The target is a bacterial pentapeptide repeat-containing protein. The binder, a nanobody, addresses a patch of its loops that mixes hydrophobic and polar side chains.

Target sequence: MEKMRLDGANLQRANFSYAIMQLVNLKGADLMLANLEGAHMHAANLQEANLMLANMQKINLLDADLSGANLQGANLSGAILIKAKFDGATWTDGRICAPGSIGKCL

Starting binder: QVQLVESGGGLVQAGDSLRLSCAASGLTSDDWLMGWFRQAPGREREFVASIDWSGRPTYGTDSVKGRFAISRDNAKNTMYLQMNSLKPEDTAVYYCAAVNERLGRRGRLYWGQGTQVTVSS

All structures and outcomes here are computed, and none is measured in an assay. Numbering is sequential along each chain, not an antibody scheme, and residues are the binder's unless assigned to the target.

## Variant 1

The substitutions are R to P at position 56 in CDR2 and, in CDR3, R to Q at position 108 and L to V at position 109. R56 lies near target R13, R108 grazes target Q72, and L109 contacts target L53 and Q72. The variant's predicted grip is tighter than before, making it the baseline. P56 has no steady contact, while V109 keeps the backbone hydrogen bond to target Q72 and adds target M52. Both reduced charge repulsion and better packing may contribute.

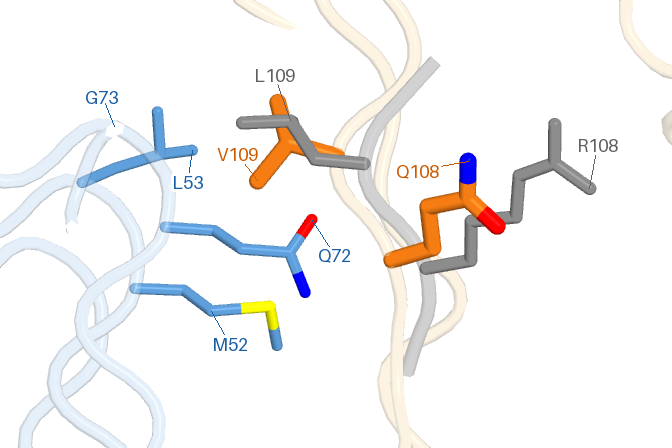
L to V at position 109 and R to Q at position 108 near target M52, L53 and Q72, with old side chains gray, new ones orange and target residues blue. Dashes in these pictures mark polar contacts in a single prediction; only those that persist from model to model count as bonds in the text.

## Variant 2

This variant combines D to W at position 52 (CDR2) with G to T at position 104 and G to W at position 107 (CDR3). D52 grazes target R13, G104 skims target N50 and M52, and G107's backbone hydrogen-bonds to target N70. Predicted affinity is far below the baseline's. No reliable pose emerges, perhaps because the glycine sites lack room for side chains.

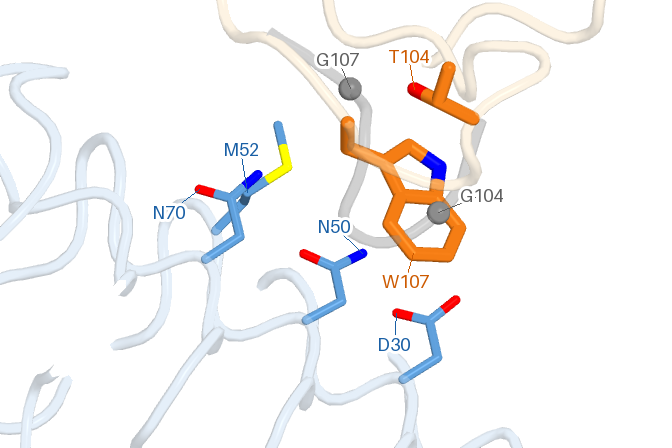
G to W at position 107 and G to T at position 104 near target N50, M52 and N70.

## Variant 3

CDR3 takes E to Y at position 101 and R to H at position 105. E101 rests against target M32, while R105 contacts target E48 and N50 and hydrogen-bonds to target E48 and N70. The binder is predicted to underperform the baseline. Both new residues keep these contacts, leaving the loss unexplained.

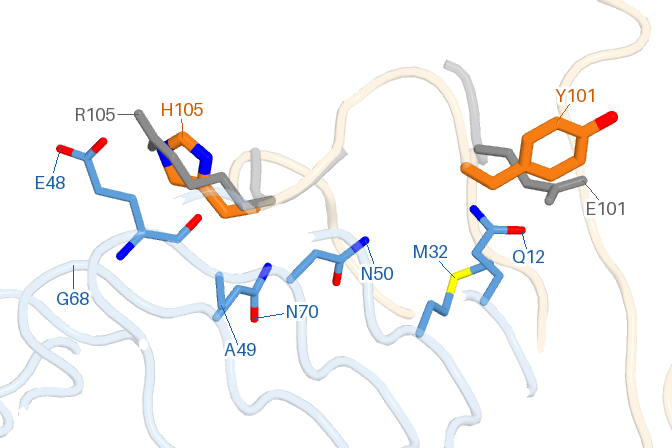
R to H at position 105 and E to Y at position 101 near target M32, E48 and N50.

## Variant 4

The substitutions are E to D at position 101, beside target M32, and V to Y at position 109, against target M52, L53 and Q72. The modelled grip is far looser. The binder cannot be placed confidently. Tyrosine may crowd the valine site, or the shorter aspartate may lose packing.

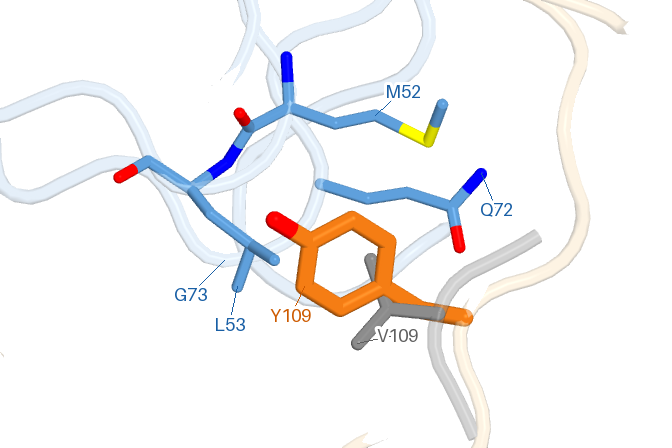
V to Y at position 109, overlaid on the baseline pose, near target M52, L53 and Q72.

## Variant 5

L to G at position 33 (CDR1) accompanies R to K at position 105. Binder L33 meets target L33, and R105 engages target E48, N50 and N70. Computed affinity is far lower, and the binding geometry is unresolved. Lysine preserves the charge, so losing leucine's hydrophobic contact seems the likelier cause.

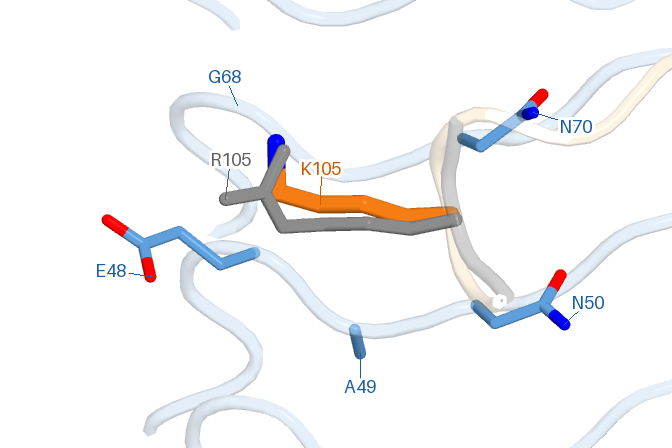
R to K at position 105 near target E48, N50 and N70.

## Variant 6

E to L at position 101 is paired with Q to S at position 108. E101 contacts target M32, and Q108 brushes target M52 and Q72. The binder is expected to bind less well than the baseline. The new residues touch the same partners, so the contacts offer no explanation.

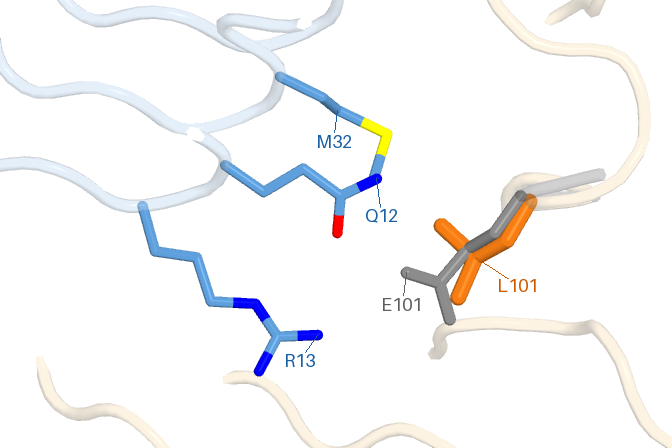
E to L at position 101 near target Q12, R13 and M32.

## Variant 7

The substitutions are E to N at position 101, against target M32, and R to N at position 105, against target E48, N50 and N70. The predicted grip is tighter, and this variant becomes the baseline. N101 exchanges its packing for a hydrogen bond to target Q12. N105 retains the bonds to target E48 and N70 and adds one to target G68's backbone. Short amides, which both donate and accept hydrogen bonds, plausibly suit these polar sites.

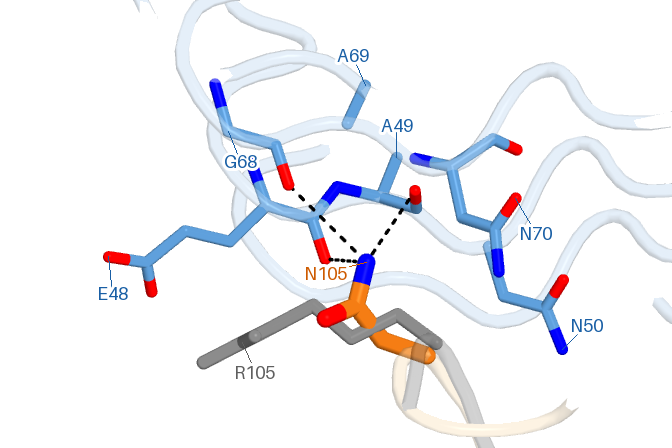
R to N at position 105 near target E48, G68 and N70.

## Variant 8

This variant carries L to A at position 33, N to W at position 105 and V to L at position 109. Binder L33 now contacts target M32 and L33, N105 bonds to target E48, G68 and N70, and V109 meets target M52, L53 and Q72. Predicted affinity is far lower, without a dependable pose. Lost packing at 33 or added bulk in CDR3 could be responsible.

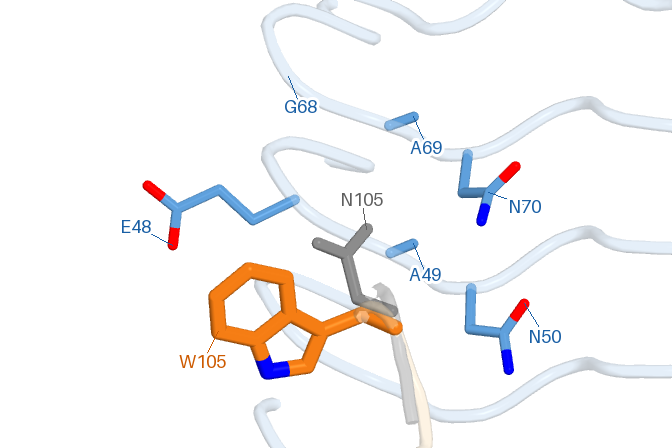
N to W at position 105 near target E48, G68 and N70.

## Variant 9

N to F at position 101 and G to D at position 107 replace residues hydrogen-bonded to target Q12 and N70, respectively. The binder is predicted to fall far short of the baseline, and its placement is uncertain. Phenylalanine cannot reproduce the amide's hydrogen bonding, and aspartate may distort a turn that needs glycine.

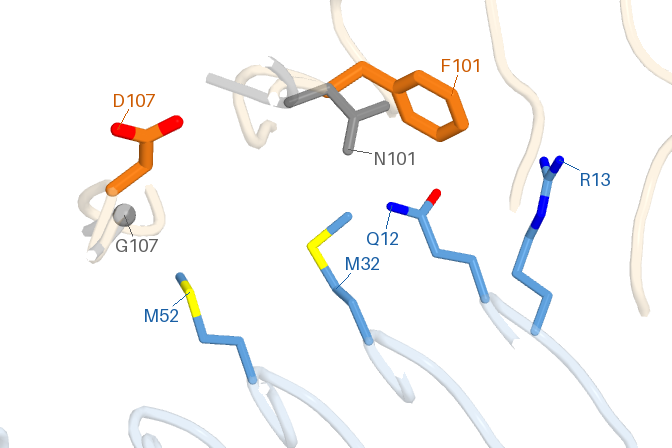
N to F at position 101 and G to D at position 107 near target Q12, M32 and M52.

## Variant 10

The substitutions are L to Q at position 33, against target M32 and L33, and G to I at position 107, bonded to target N70. The computed grip is far looser. No trustworthy pose results. Polar glutamine may suit the hydrophobic patch poorly, and branched isoleucine may restrict the loop's backbone.

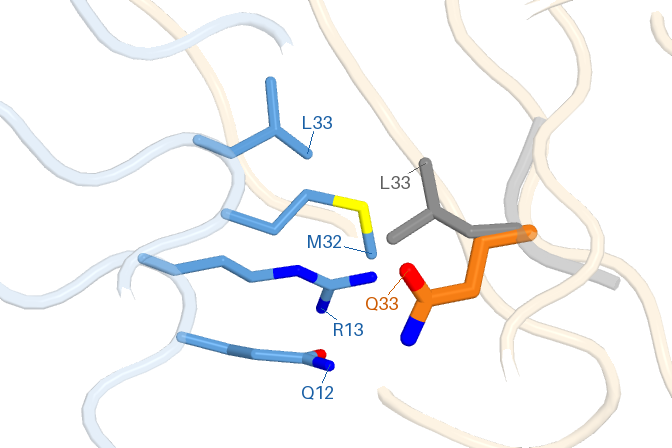
L to Q at position 33, overlaid on the baseline pose, near target M32 and L33.

## Variant 11

N to P at position 105 accompanies V to L at position 109. N105 bonds to target E48, G68 and N70, and V109 contacts target M52, L53 and Q72. Modelled affinity is far lower. P105 loses the bonds to the target's E48 and G68 backbones, and L109 loses target M52. These losses apparently outweigh new hydrogen bonds from E44 to target S77 and Q108 to target Q72.

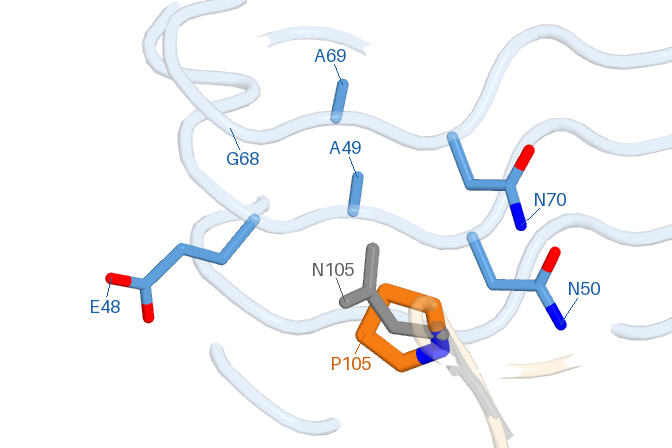
N to P at position 105 near target E48, G68 and N70.

## Variant 12

CDR2 takes S to Y at position 50 and T to Q at position 58. S50 lightly touches target R13 and L33, and T58 hydrogen-bonds to target R13. The binder is predicted to underperform the baseline. Y50 lies against both target residues and bonds to the arginine, but Q58 has no lasting contact. The loss at 58 may outweigh those additions.

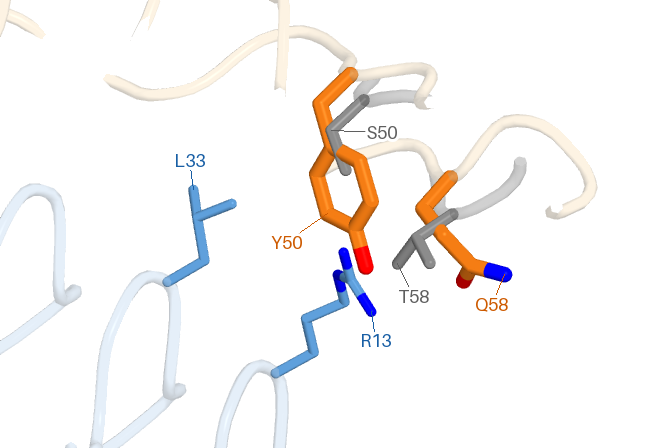
S to Y at position 50 and T to Q at position 58 near target R13 and L33.

## Variant 13

The substitutions are N to R at position 101, bonded to target Q12, and N to P at position 105, bonded to target E48, G68 and N70. The predicted grip is far looser. R101 keeps its bond and reaches target M32, but brings positive charge near target R13. P105 retains only the bond to target N70. Repulsion and lost hydrogen bonds probably both contribute.

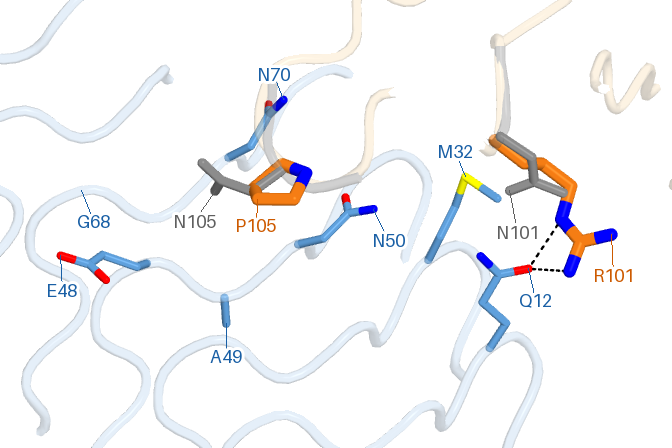
N to P at position 105 and N to R at position 101 near target Q12, M32 and N50.

## Variant 14

CDR3 takes V to L at position 99 and G to L at position 104. V99 sits against target M32 and M52, and G104's backbone now bonds to target N50. Computed affinity is far lower. The complex has no well-defined pose, possibly because the larger side chains overfill a close fit.

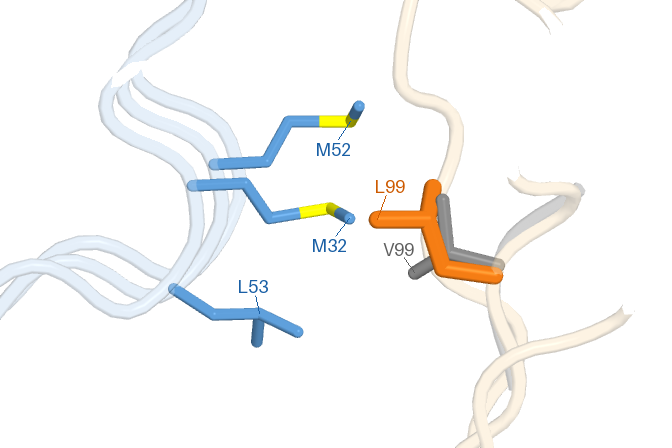
V to L at position 99, overlaid on the baseline pose, near target M32, M52 and L53.

## Variant 15

G to S at position 104 is paired with N to V at position 105. G104 bonds to target N50, and N105 to target E48, G68 and N70. The binder is expected to trail the baseline. S104 loses its bond, and V105 keeps only the one to target N70, although its packing extends to target A49 and A69. Nonpolar contact seems not to compensate for the missing hydrogen bonds.

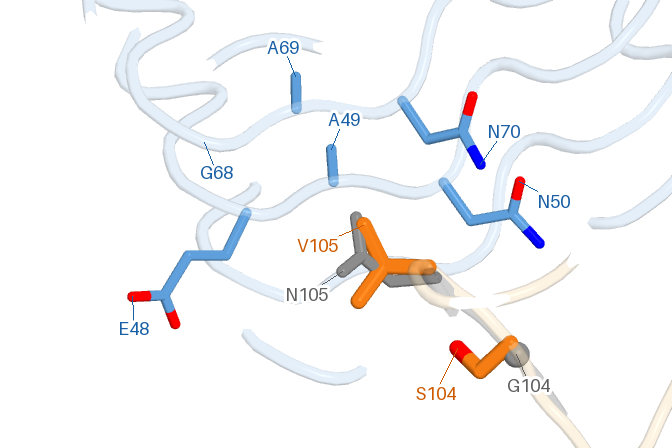
N to V at position 105 and G to S at position 104 near target A49, N50 and A69.

## Variant 16

This variant combines L to S at position 33, I to P at position 51 (CDR2) and G to R at position 107. Binder L33 contacts target M32 and L33, I51 grazes target R13, and G107 bonds to target N70. The modelled grip is far looser, with no reliable placement. Lost hydrophobic contact or backbone strain at 51 or 107 could explain this.

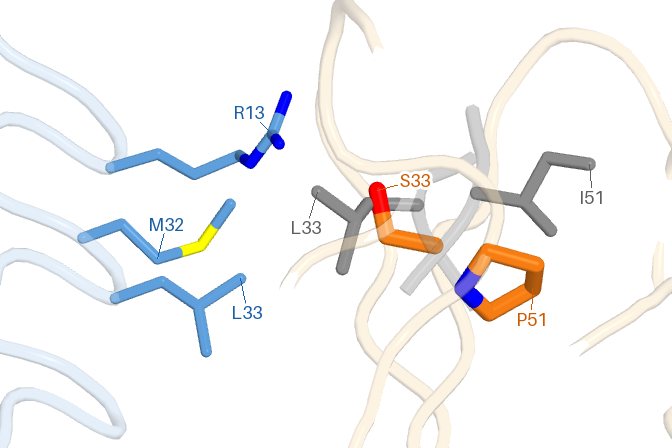
L to S at position 33 and I to P at position 51 near target R13, M32 and L33.

## Variant 17

N to R at position 105 and Q to R at position 108 restore two starting residues. N105 bonds to target E48, G68 and N70, and Q108 skims target M52 and Q72. Predicted affinity is about the same, so the baseline stays. R108 remains peripheral, while R105 loses the bond to target G68 but lies against target E48, perhaps an even exchange.

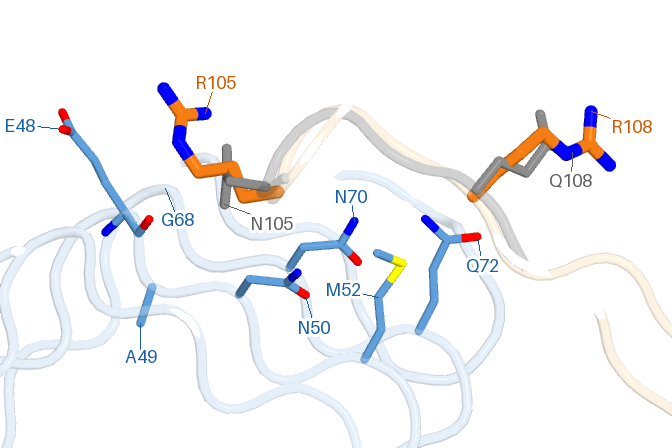
N to R at position 105 and Q to R at position 108 near target E48, G68 and Q72.

## Variant 18

The substitutions are S to D at position 50, which grazes target R13 and L33, and T to Y at position 58, which hydrogen-bonds to target R13. The binder is predicted to outbind the baseline, and both are kept. D50 forms a salt bridge with target R13 and contacts target L33, while Y58 rests against the arginine. An opposite charge and an aromatic ring plausibly complement its flat, positive group.

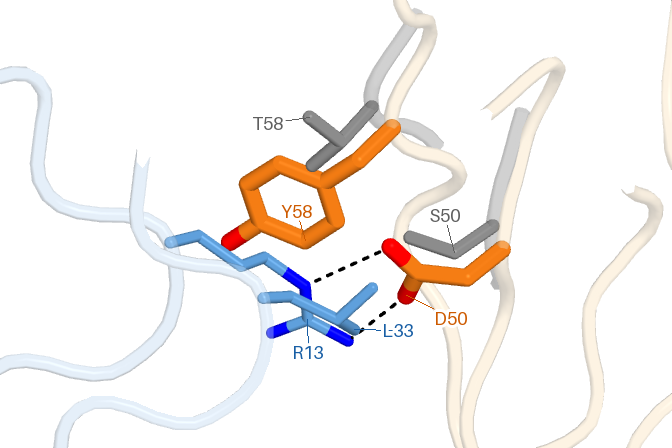
S to D at position 50 and T to Y at position 58 near target R13 and L33.

## Final design and target preferences

Variant 18, which inherits the substitutions of variants 1 and 7, is the best overall and is predicted to bind far better than the start.

Final binder: QVQLVESGGGLVQAGDSLRLSCAASGLTSDDWLMGWFRQAPGREREFVADIDWSGPPYYGTDSVKGRFAISRDNAKNTMYLQMNSLKPEDTAVYYCAAVNNRLGNRGQVYWGQGTQVTVSS

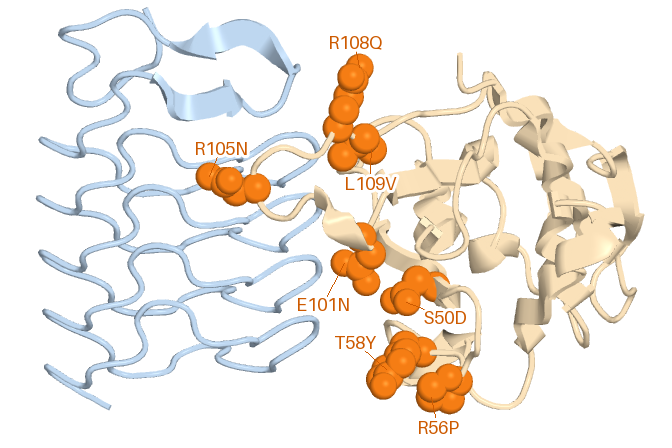
The final complex, with the target pale blue, the binder pale orange and side chains that differ from the start as orange spheres.

Because substitutions always come in groups, preferences at single positions are inferences. Around target R13, the predictions favor acidic D50 with aromatic Y58, and no positive charge at 56 or 101. At the polar sites they favor short amides, with N101 facing target Q12 and N105 facing the target's E48 and G68 backbones, although arginine also appears acceptable at 105.

Over target M32, L33, M52 and L53, the favored design places aliphatic L33, V99 and V109, supported by framework aromatics F37, F47 and W111. The predictions also favor keeping glycine at 104 and 107, where the CDR3 backbone approaches target N50 and N70. They disfavor small or polar residues at 33, larger ones at 99 or 109, bulky hydrophobic ones at 101, and proline at 105.